# Minibinder variants against a DUF1874 domain-containing protein

Target, a DUF1874 domain-containing protein: MKKINDDKINKMPIALFNGTVATTNGIYQISNITIEEAKALIQEHSYISAIGHEATAQAMSDLLGVGVEMNRIQFFQEVGQKAIVLKLNVRPPEGVILTREEIEKVGYSFKLMERLQ

Starting minibinder, 73 residues: GRIIVESELNGEEQEQEVESGEWFTVTDSNGNTVRVKITLLDEDDPDDPTFIFYNENENGGGQPVILRFYPVR

Predicted starting complex, target first:
């Protein structure tokens, strides 16, 4: 049995964002990923929420099947660190929590953001 | 290629259209200029693009700027 991956960078926690966050000067690669790819990543890694929007944090929790809390922090990605970005196509008002059915109806997308330098 | 960039600042969204590979600016919540460049990469799936995002500002990142961007096509 061998490790599924041999990249020490994959041991870093994955940041969770509700948008592409430009806090640390650097070079980043941003690509679309599926919900299945996002789930696989958080099964292999610990994660840290930097989602400052309650509805988006709850939507990510529902979609990925994990506990994601709202956490209004500035997150500074390290070189090699990954972030999963969830964007809901409609931003709910404060205090509004979407059901899974409503999340699917409004639509969403996941992106992977990796700091390269 | 051309890229639509949406920035969110203090709850207010702004939109601009920029050229792939050219530097442009957005303003952070303190009024500071953040220089950004987005390069659209040619991918095997043209409906699933990959971007290279560059950012540079005088104070090493400073305040977060939330960006959403996608190709014009």

In the starting model, binder strand 5 paired with the backbone of target G26, Y28 and I30, while strand 6 paired with target T20 and A22. The binder loop between these strands lay by the target's T23 to N25 loop and Q74, and target K87 flanked strand 6.

All structures and binding outcomes here came from computed predictions, and none was measured. Each variant was built on and compared with the best design so far, called the template.

## Strand 5 and its neighboring loops

The first variant changed Y to L at position 54, N to D at 55 and F to I at 69. On strand 5, Y54 had rested on target I27, while N55 had touched target N25 and hydrogen-bonded to the backbone of T24 and G26. On strand 6, F69 had met target T20 and I30. The combination was predicted to be harmful. No reliable bound model emerged, so the cost could not be traced to any one change.

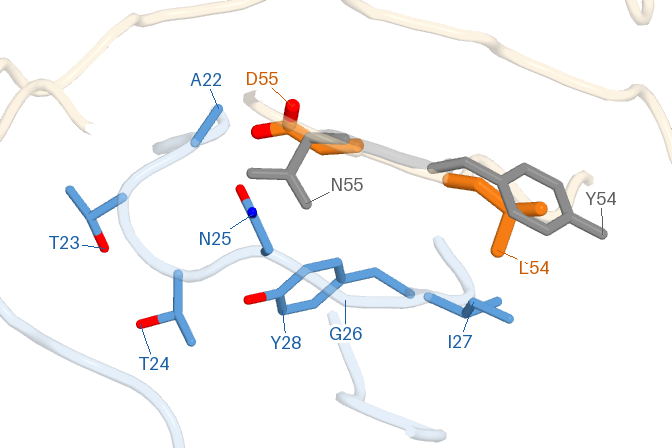
N to D at 55 and Y to L at 54, overlaid on the template's pose by target A22 to Y28, with old side chains gray, new ones orange and target residues blue. In every panel, a dashed line is a polar contact in that particular model; the text follows the consensus of the predictions, so the two can differ.

Next came N to I at position 57, a loop residue whose backbone had hydrogen-bonded to target N25. This was predicted to be damaging. The binder's placement was uncertain, but a branched hydrophobic side chain may be a poor match for this polar target loop.

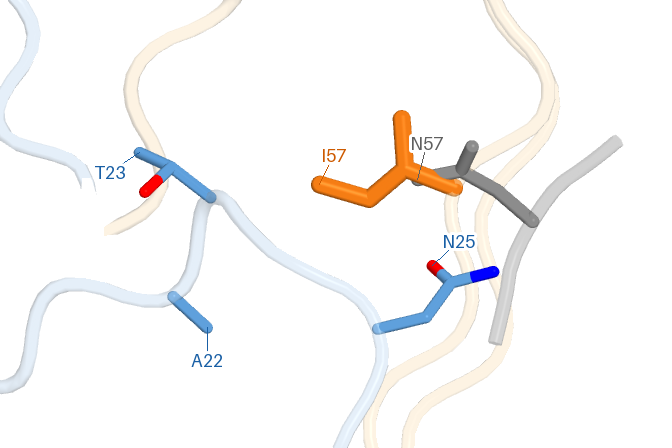
N to I at position 57, with target A22, T23 and N25.

On strand 5, F to Y at position 51 altered a residue that had paired with target I30 through its backbone. The change was predicted to be harmful. Tyrosine adds only a hydroxyl, which may have been hard to accommodate, though there was no dependable pose to show how.

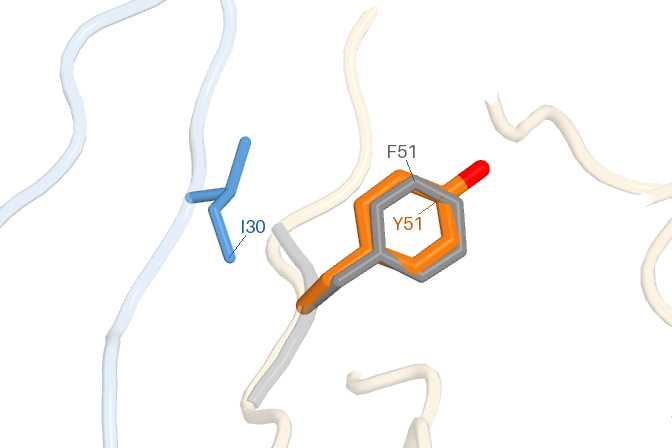
F to Y at position 51, overlaid on the template's pose beside target I30.

E to K at position 56 reversed the charge of a strand 5 residue that had only grazed target N25. The reversal was predicted to be damaging. The complex could not be modelled with confidence, and the faint original contact did not explain the result.

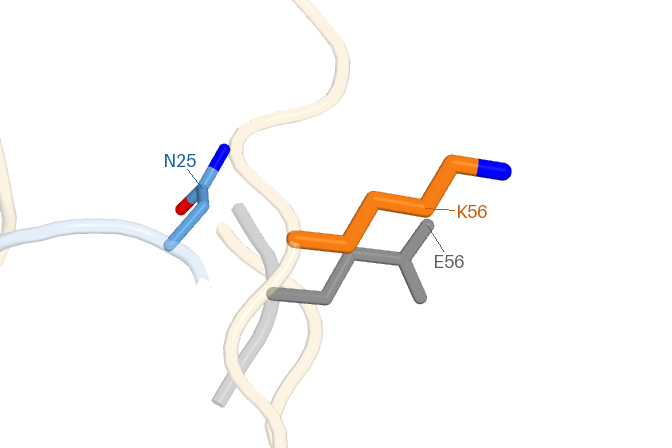
E to K at position 56, near target N25.

Another variant combined T to K at position 50 with F to K at 53. Loop residue T50 had leaned on target Q29 and S31. F53 had covered target T20, A22, Y28 and I30 while pairing with the Y28 backbone. Together the changes were predicted to be harmful, and the starting design remained the template. No trustworthy pose resulted. Putting a charge on a largely hydrophobic patch was a plausible cause, although the two lysines were not tested separately.

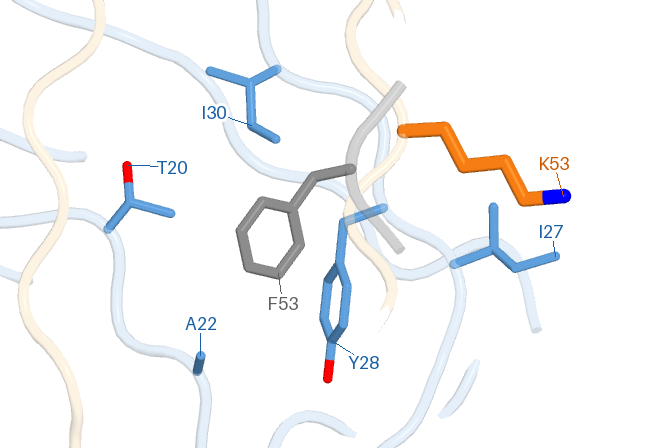
F to K at position 53, overlaid on the template's pose with target T20, A22, I27, Y28 and I30.

The next variant changed Y to K at position 54, N to F at 55 and G to D at 60. Y54 had lain against target I27, N55 had engaged target T24 to G26, and loop residue G60 had brushed target T23 and N25. This set was predicted to be highly advantageous and became the template.

K54 kept the contact with target I27. F55 retained the backbone pairing with target G26 and laid its ring against A22, T23 and T24, while D60 touched target N25 and hydrogen-bonded to its backbone. Binder G61 gained a backbone bond to target T23, and binder I66 left target G19. Fuller coverage of the target loop probably contributed, but no single change could be credited.

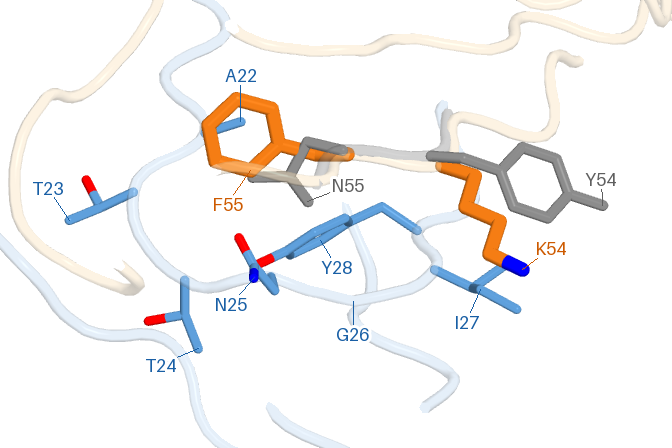
N to F at 55 and Y to K at 54, along target A22 to Y28.

F to N at position 51 put a small polar side chain on the residue paired with target I30. It was predicted to be harmful. The pairing survived and some contacts appeared, including binder F55 with target Y28. However, binder D48 lost a hydrogen bond to target N32, D60 lost its bond to target N25, and F53 left target A22. The phenyl ring may have helped seat the strand indirectly.

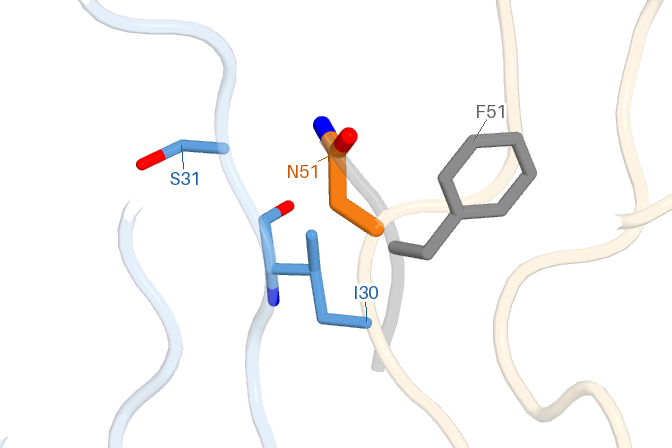
F to N at position 51, with target I30 and S31.

I to M at position 52 came together with N to Q at 57. I52 had touched target Q29, and the N57 backbone had bonded to target N25. The pair was predicted to be helpful, and both changes entered the template. M52 lay against target I27, while Q57 kept the existing bond and added one to the target T23 backbone. Binder G61 lost its own bond to that residue, and F69 left target I30. Glutamine's longer reach may have mattered, though methionine could also have been responsible.

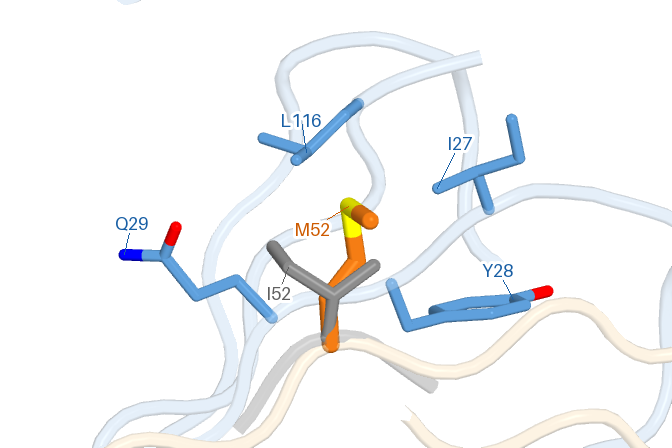
I to M at position 52, with target I27, Y28, Q29 and L116.

F to W at position 53 enlarged the ring that had sat on target A22, Y28 and I30. This was predicted to be severely damaging. W53 kept the backbone pairing with target Y28 but packed only against I30. Among other rearrangements, binder D60 lost its bond to target N25 and P64 left target T23. The patch seemed to fit phenylalanine more closely than the bulkier indole.

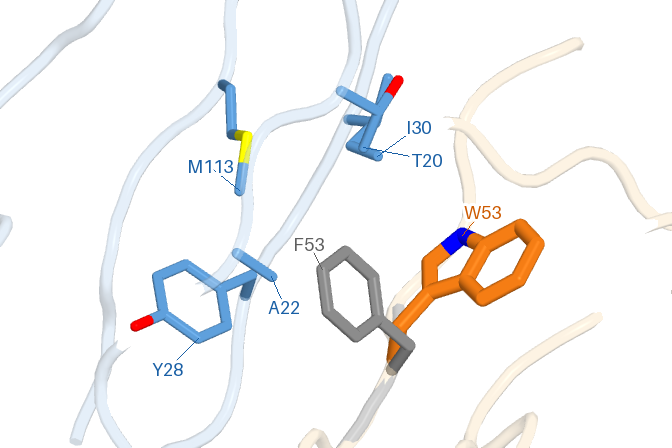
F to W at position 53, among target T20, A22, Y28, I30 and M113.

## The loop leading into strand 5

P to A at position 49 replaced a loop residue that had only skimmed target I30, S31 and N32. It was predicted to be very harmful. Alanine made the same faint contacts, and binder R68 lost its packing against target K87. These contacts hardly explained so large an effect. Proline's restricted backbone may have held the loop in a useful shape.

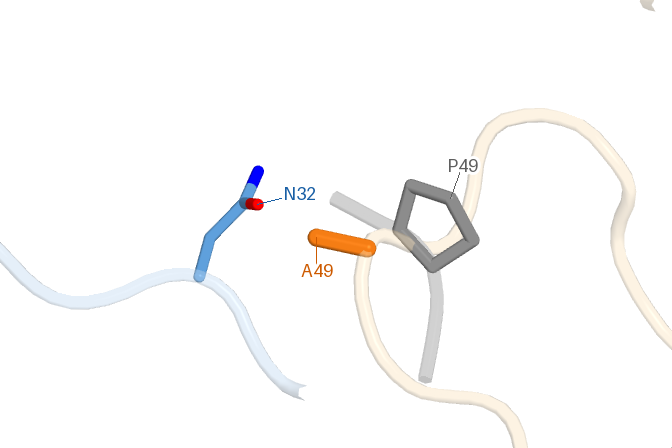
P to A at position 49, near target N32.

A further variant paired P to W at position 49 with Q to T at 57. P49 had sat at the fringe of target I30 to N32, and Q57 had bonded to target T23 and N25. The variant was predicted to be damaging. W49 reached target K111, but T57 kept only the bond to target N25, from which binder D60 withdrew. Losing proline's rigidity, glutamine's reach or both may have outweighed the new packing.

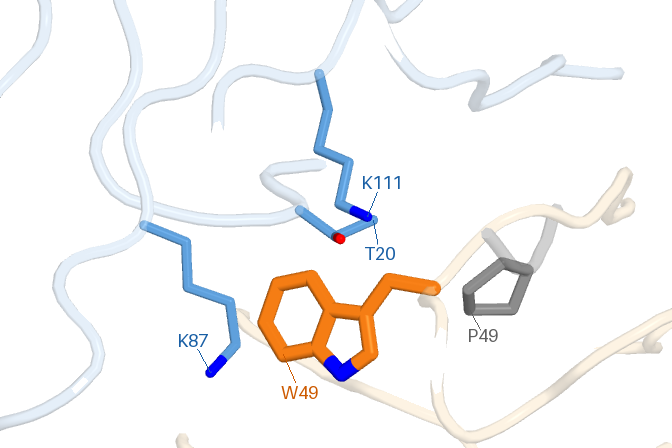
P to W at position 49, with the old binder overlaid on the new pose by target T20, K87 and K111.

D to H at position 48 exchanged the loop residue that had hydrogen-bonded to target N32. This was predicted to be strongly harmful. H48 found no lasting target contact. Farther away, binder F53 and V65 lost their respective packing and backbone bond with target A22, and D60 lost its bond to target N25. The short, hydrogen-bond-accepting aspartate probably anchored this end of the interface.

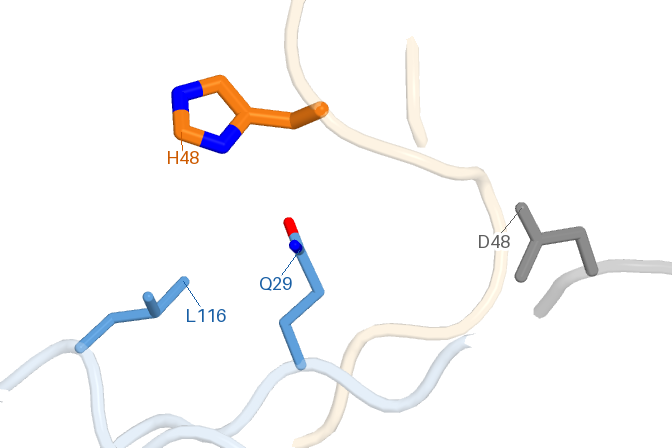
D to H at position 48, with the old binder overlaid on the new pose by target Q29 and L116.

The following variant changed I to P at position 4, P to A at 49 and Q to N at 57. I4, on strand 1, had made no stable target contact. P49 had grazed target I30 to N32, and Q57 had bonded to target T23 and N25. The set was predicted to be damaging. The binder shifted on the target, N57 kept only its backbone bond to target N25, and D48 and D60 lost their hydrogen bonds to the target. P4 stayed off the interface and A49 remained marginal. Alanine had already been costly alone, but the shorter amide or a proline within a strand could also have contributed.

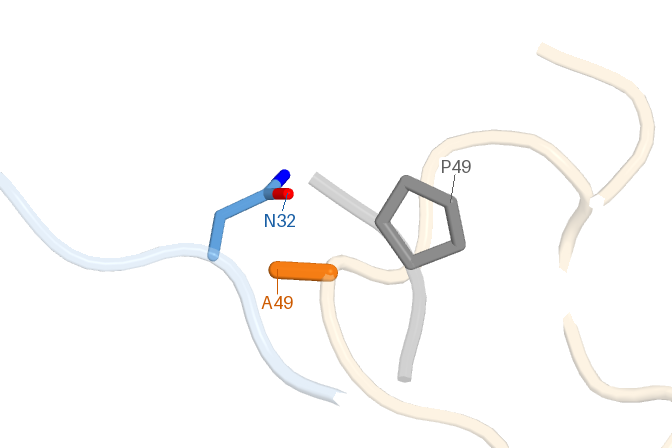
P to A at position 49 in the three-change variant, beside target N32.

## Strands 6 and 5

On strand 6, R to D at position 68 reversed a positive charge that had pressed against the likewise positive target K87. The change was predicted to be advantageous and was carried into the template. D68 kept the contact and formed a salt bridge with that lysine, while binder F69 regained target I30. Turning repulsion into attraction was the likely reason.

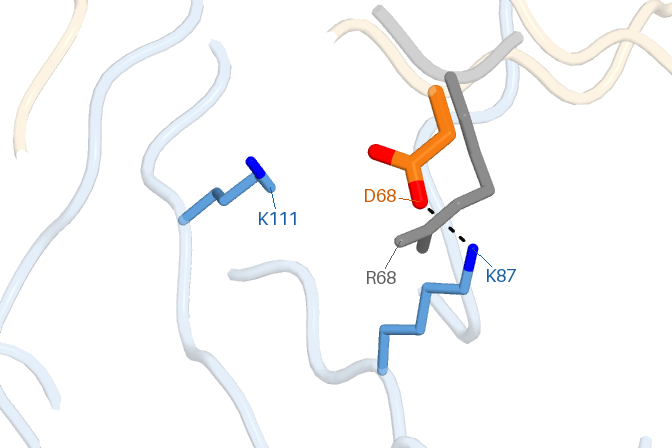
R to D at position 68, with target K87 and K111.

Then came K to H at position 54, E to S at 56 and D to F at 68. K54 had rested on target I27, E56 had brushed target N25, and D68 had formed the salt bridge with target K87. This combination was predicted to be harmful. H54 and S56 made much the same contacts as before, and binder G61 regained its bond to target T23. F68 lay against target G19 and K87 without a salt bridge. That missing charge pair was the most visible explanation, though its effect was not isolated.

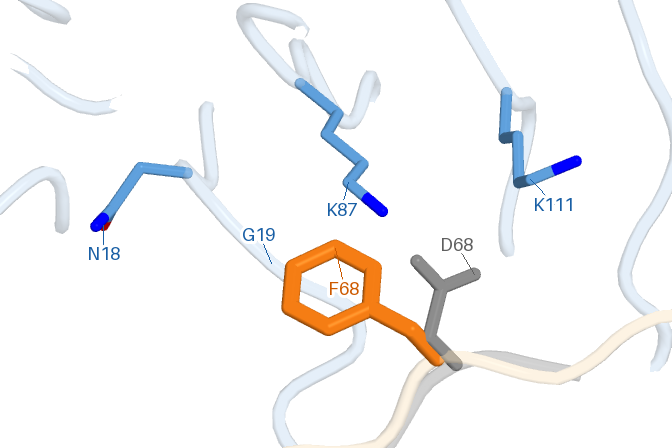
D to F at position 68, with target N18, G19, K87 and K111.

F to L at position 51 placed a nonaromatic hydrophobic side chain on the residue paired with target I30. It was predicted to be damaging. The backbone bond held and binder F55 gained target Y28, but D48 lost its bond to target N32, and F53 left target A22 and M113. With tyrosine and asparagine also unfavorable, this position appeared to prefer a plain phenyl ring.

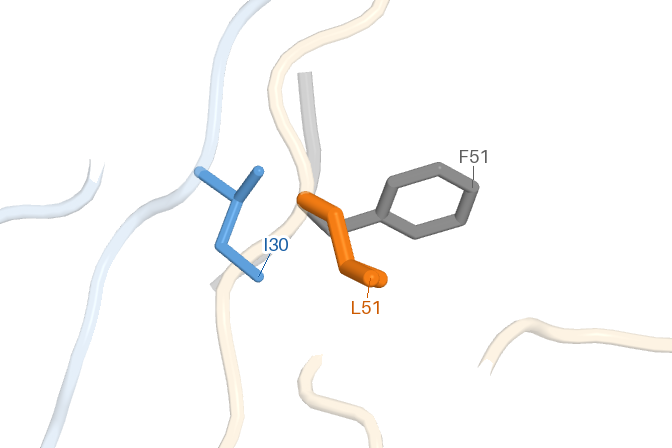
F to L at position 51, beside target I30.

## The whole interface

The best design overall carried M52, K54, F55, Q57, D60 and D68. Relative to the start, these changes together were predicted to be highly advantageous.

Final sequence: GRIIVESELNGEEQEQEVESGEWFTVTDSNGNTVRVKITLLDEDDPDDPTFMFKFEQENDGGQPVILDFYPVR

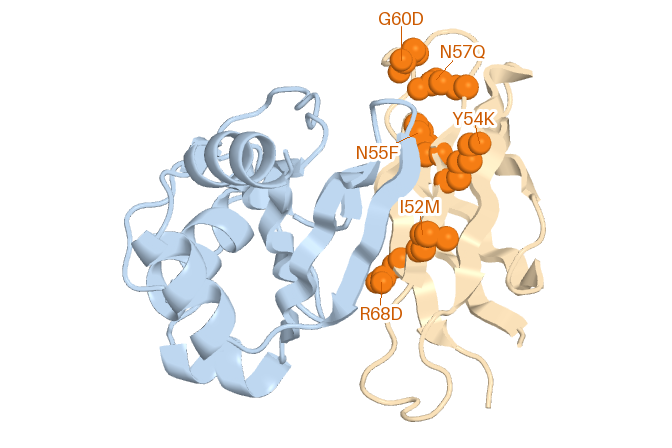
The final complex, with the target pale blue, the binder pale orange and side chains that differ from the start as orange spheres.

The predictions favored a binder that paired strand 5 with target G26, Y28 and I30, and strand 6 with target T20 and A22. At the center, they favored phenylalanine at binder position 53, covering target T20, A22, Y28, I30 and M113, with another phenylalanine at 51. At the edges, they favored aspartate at 48 for target N32, proline at 49, and a negative charge at 68 for target K87.

Other preferences were supported only in combination: long, flexible side chains at binder 52 and 54 over target I27, and an aromatic F55 with hydrogen-bonding Q57 and D60 around target A22 to N25.

The predictions argued against a positive charge facing target K87 and, on the binder, against histidine at 48, alanine at 49, tryptophan at 53, lysine at 56 and isoleucine at 57. They also disfavored every replacement tried for binder F51, even though its contact with the target ran mainly through the backbone.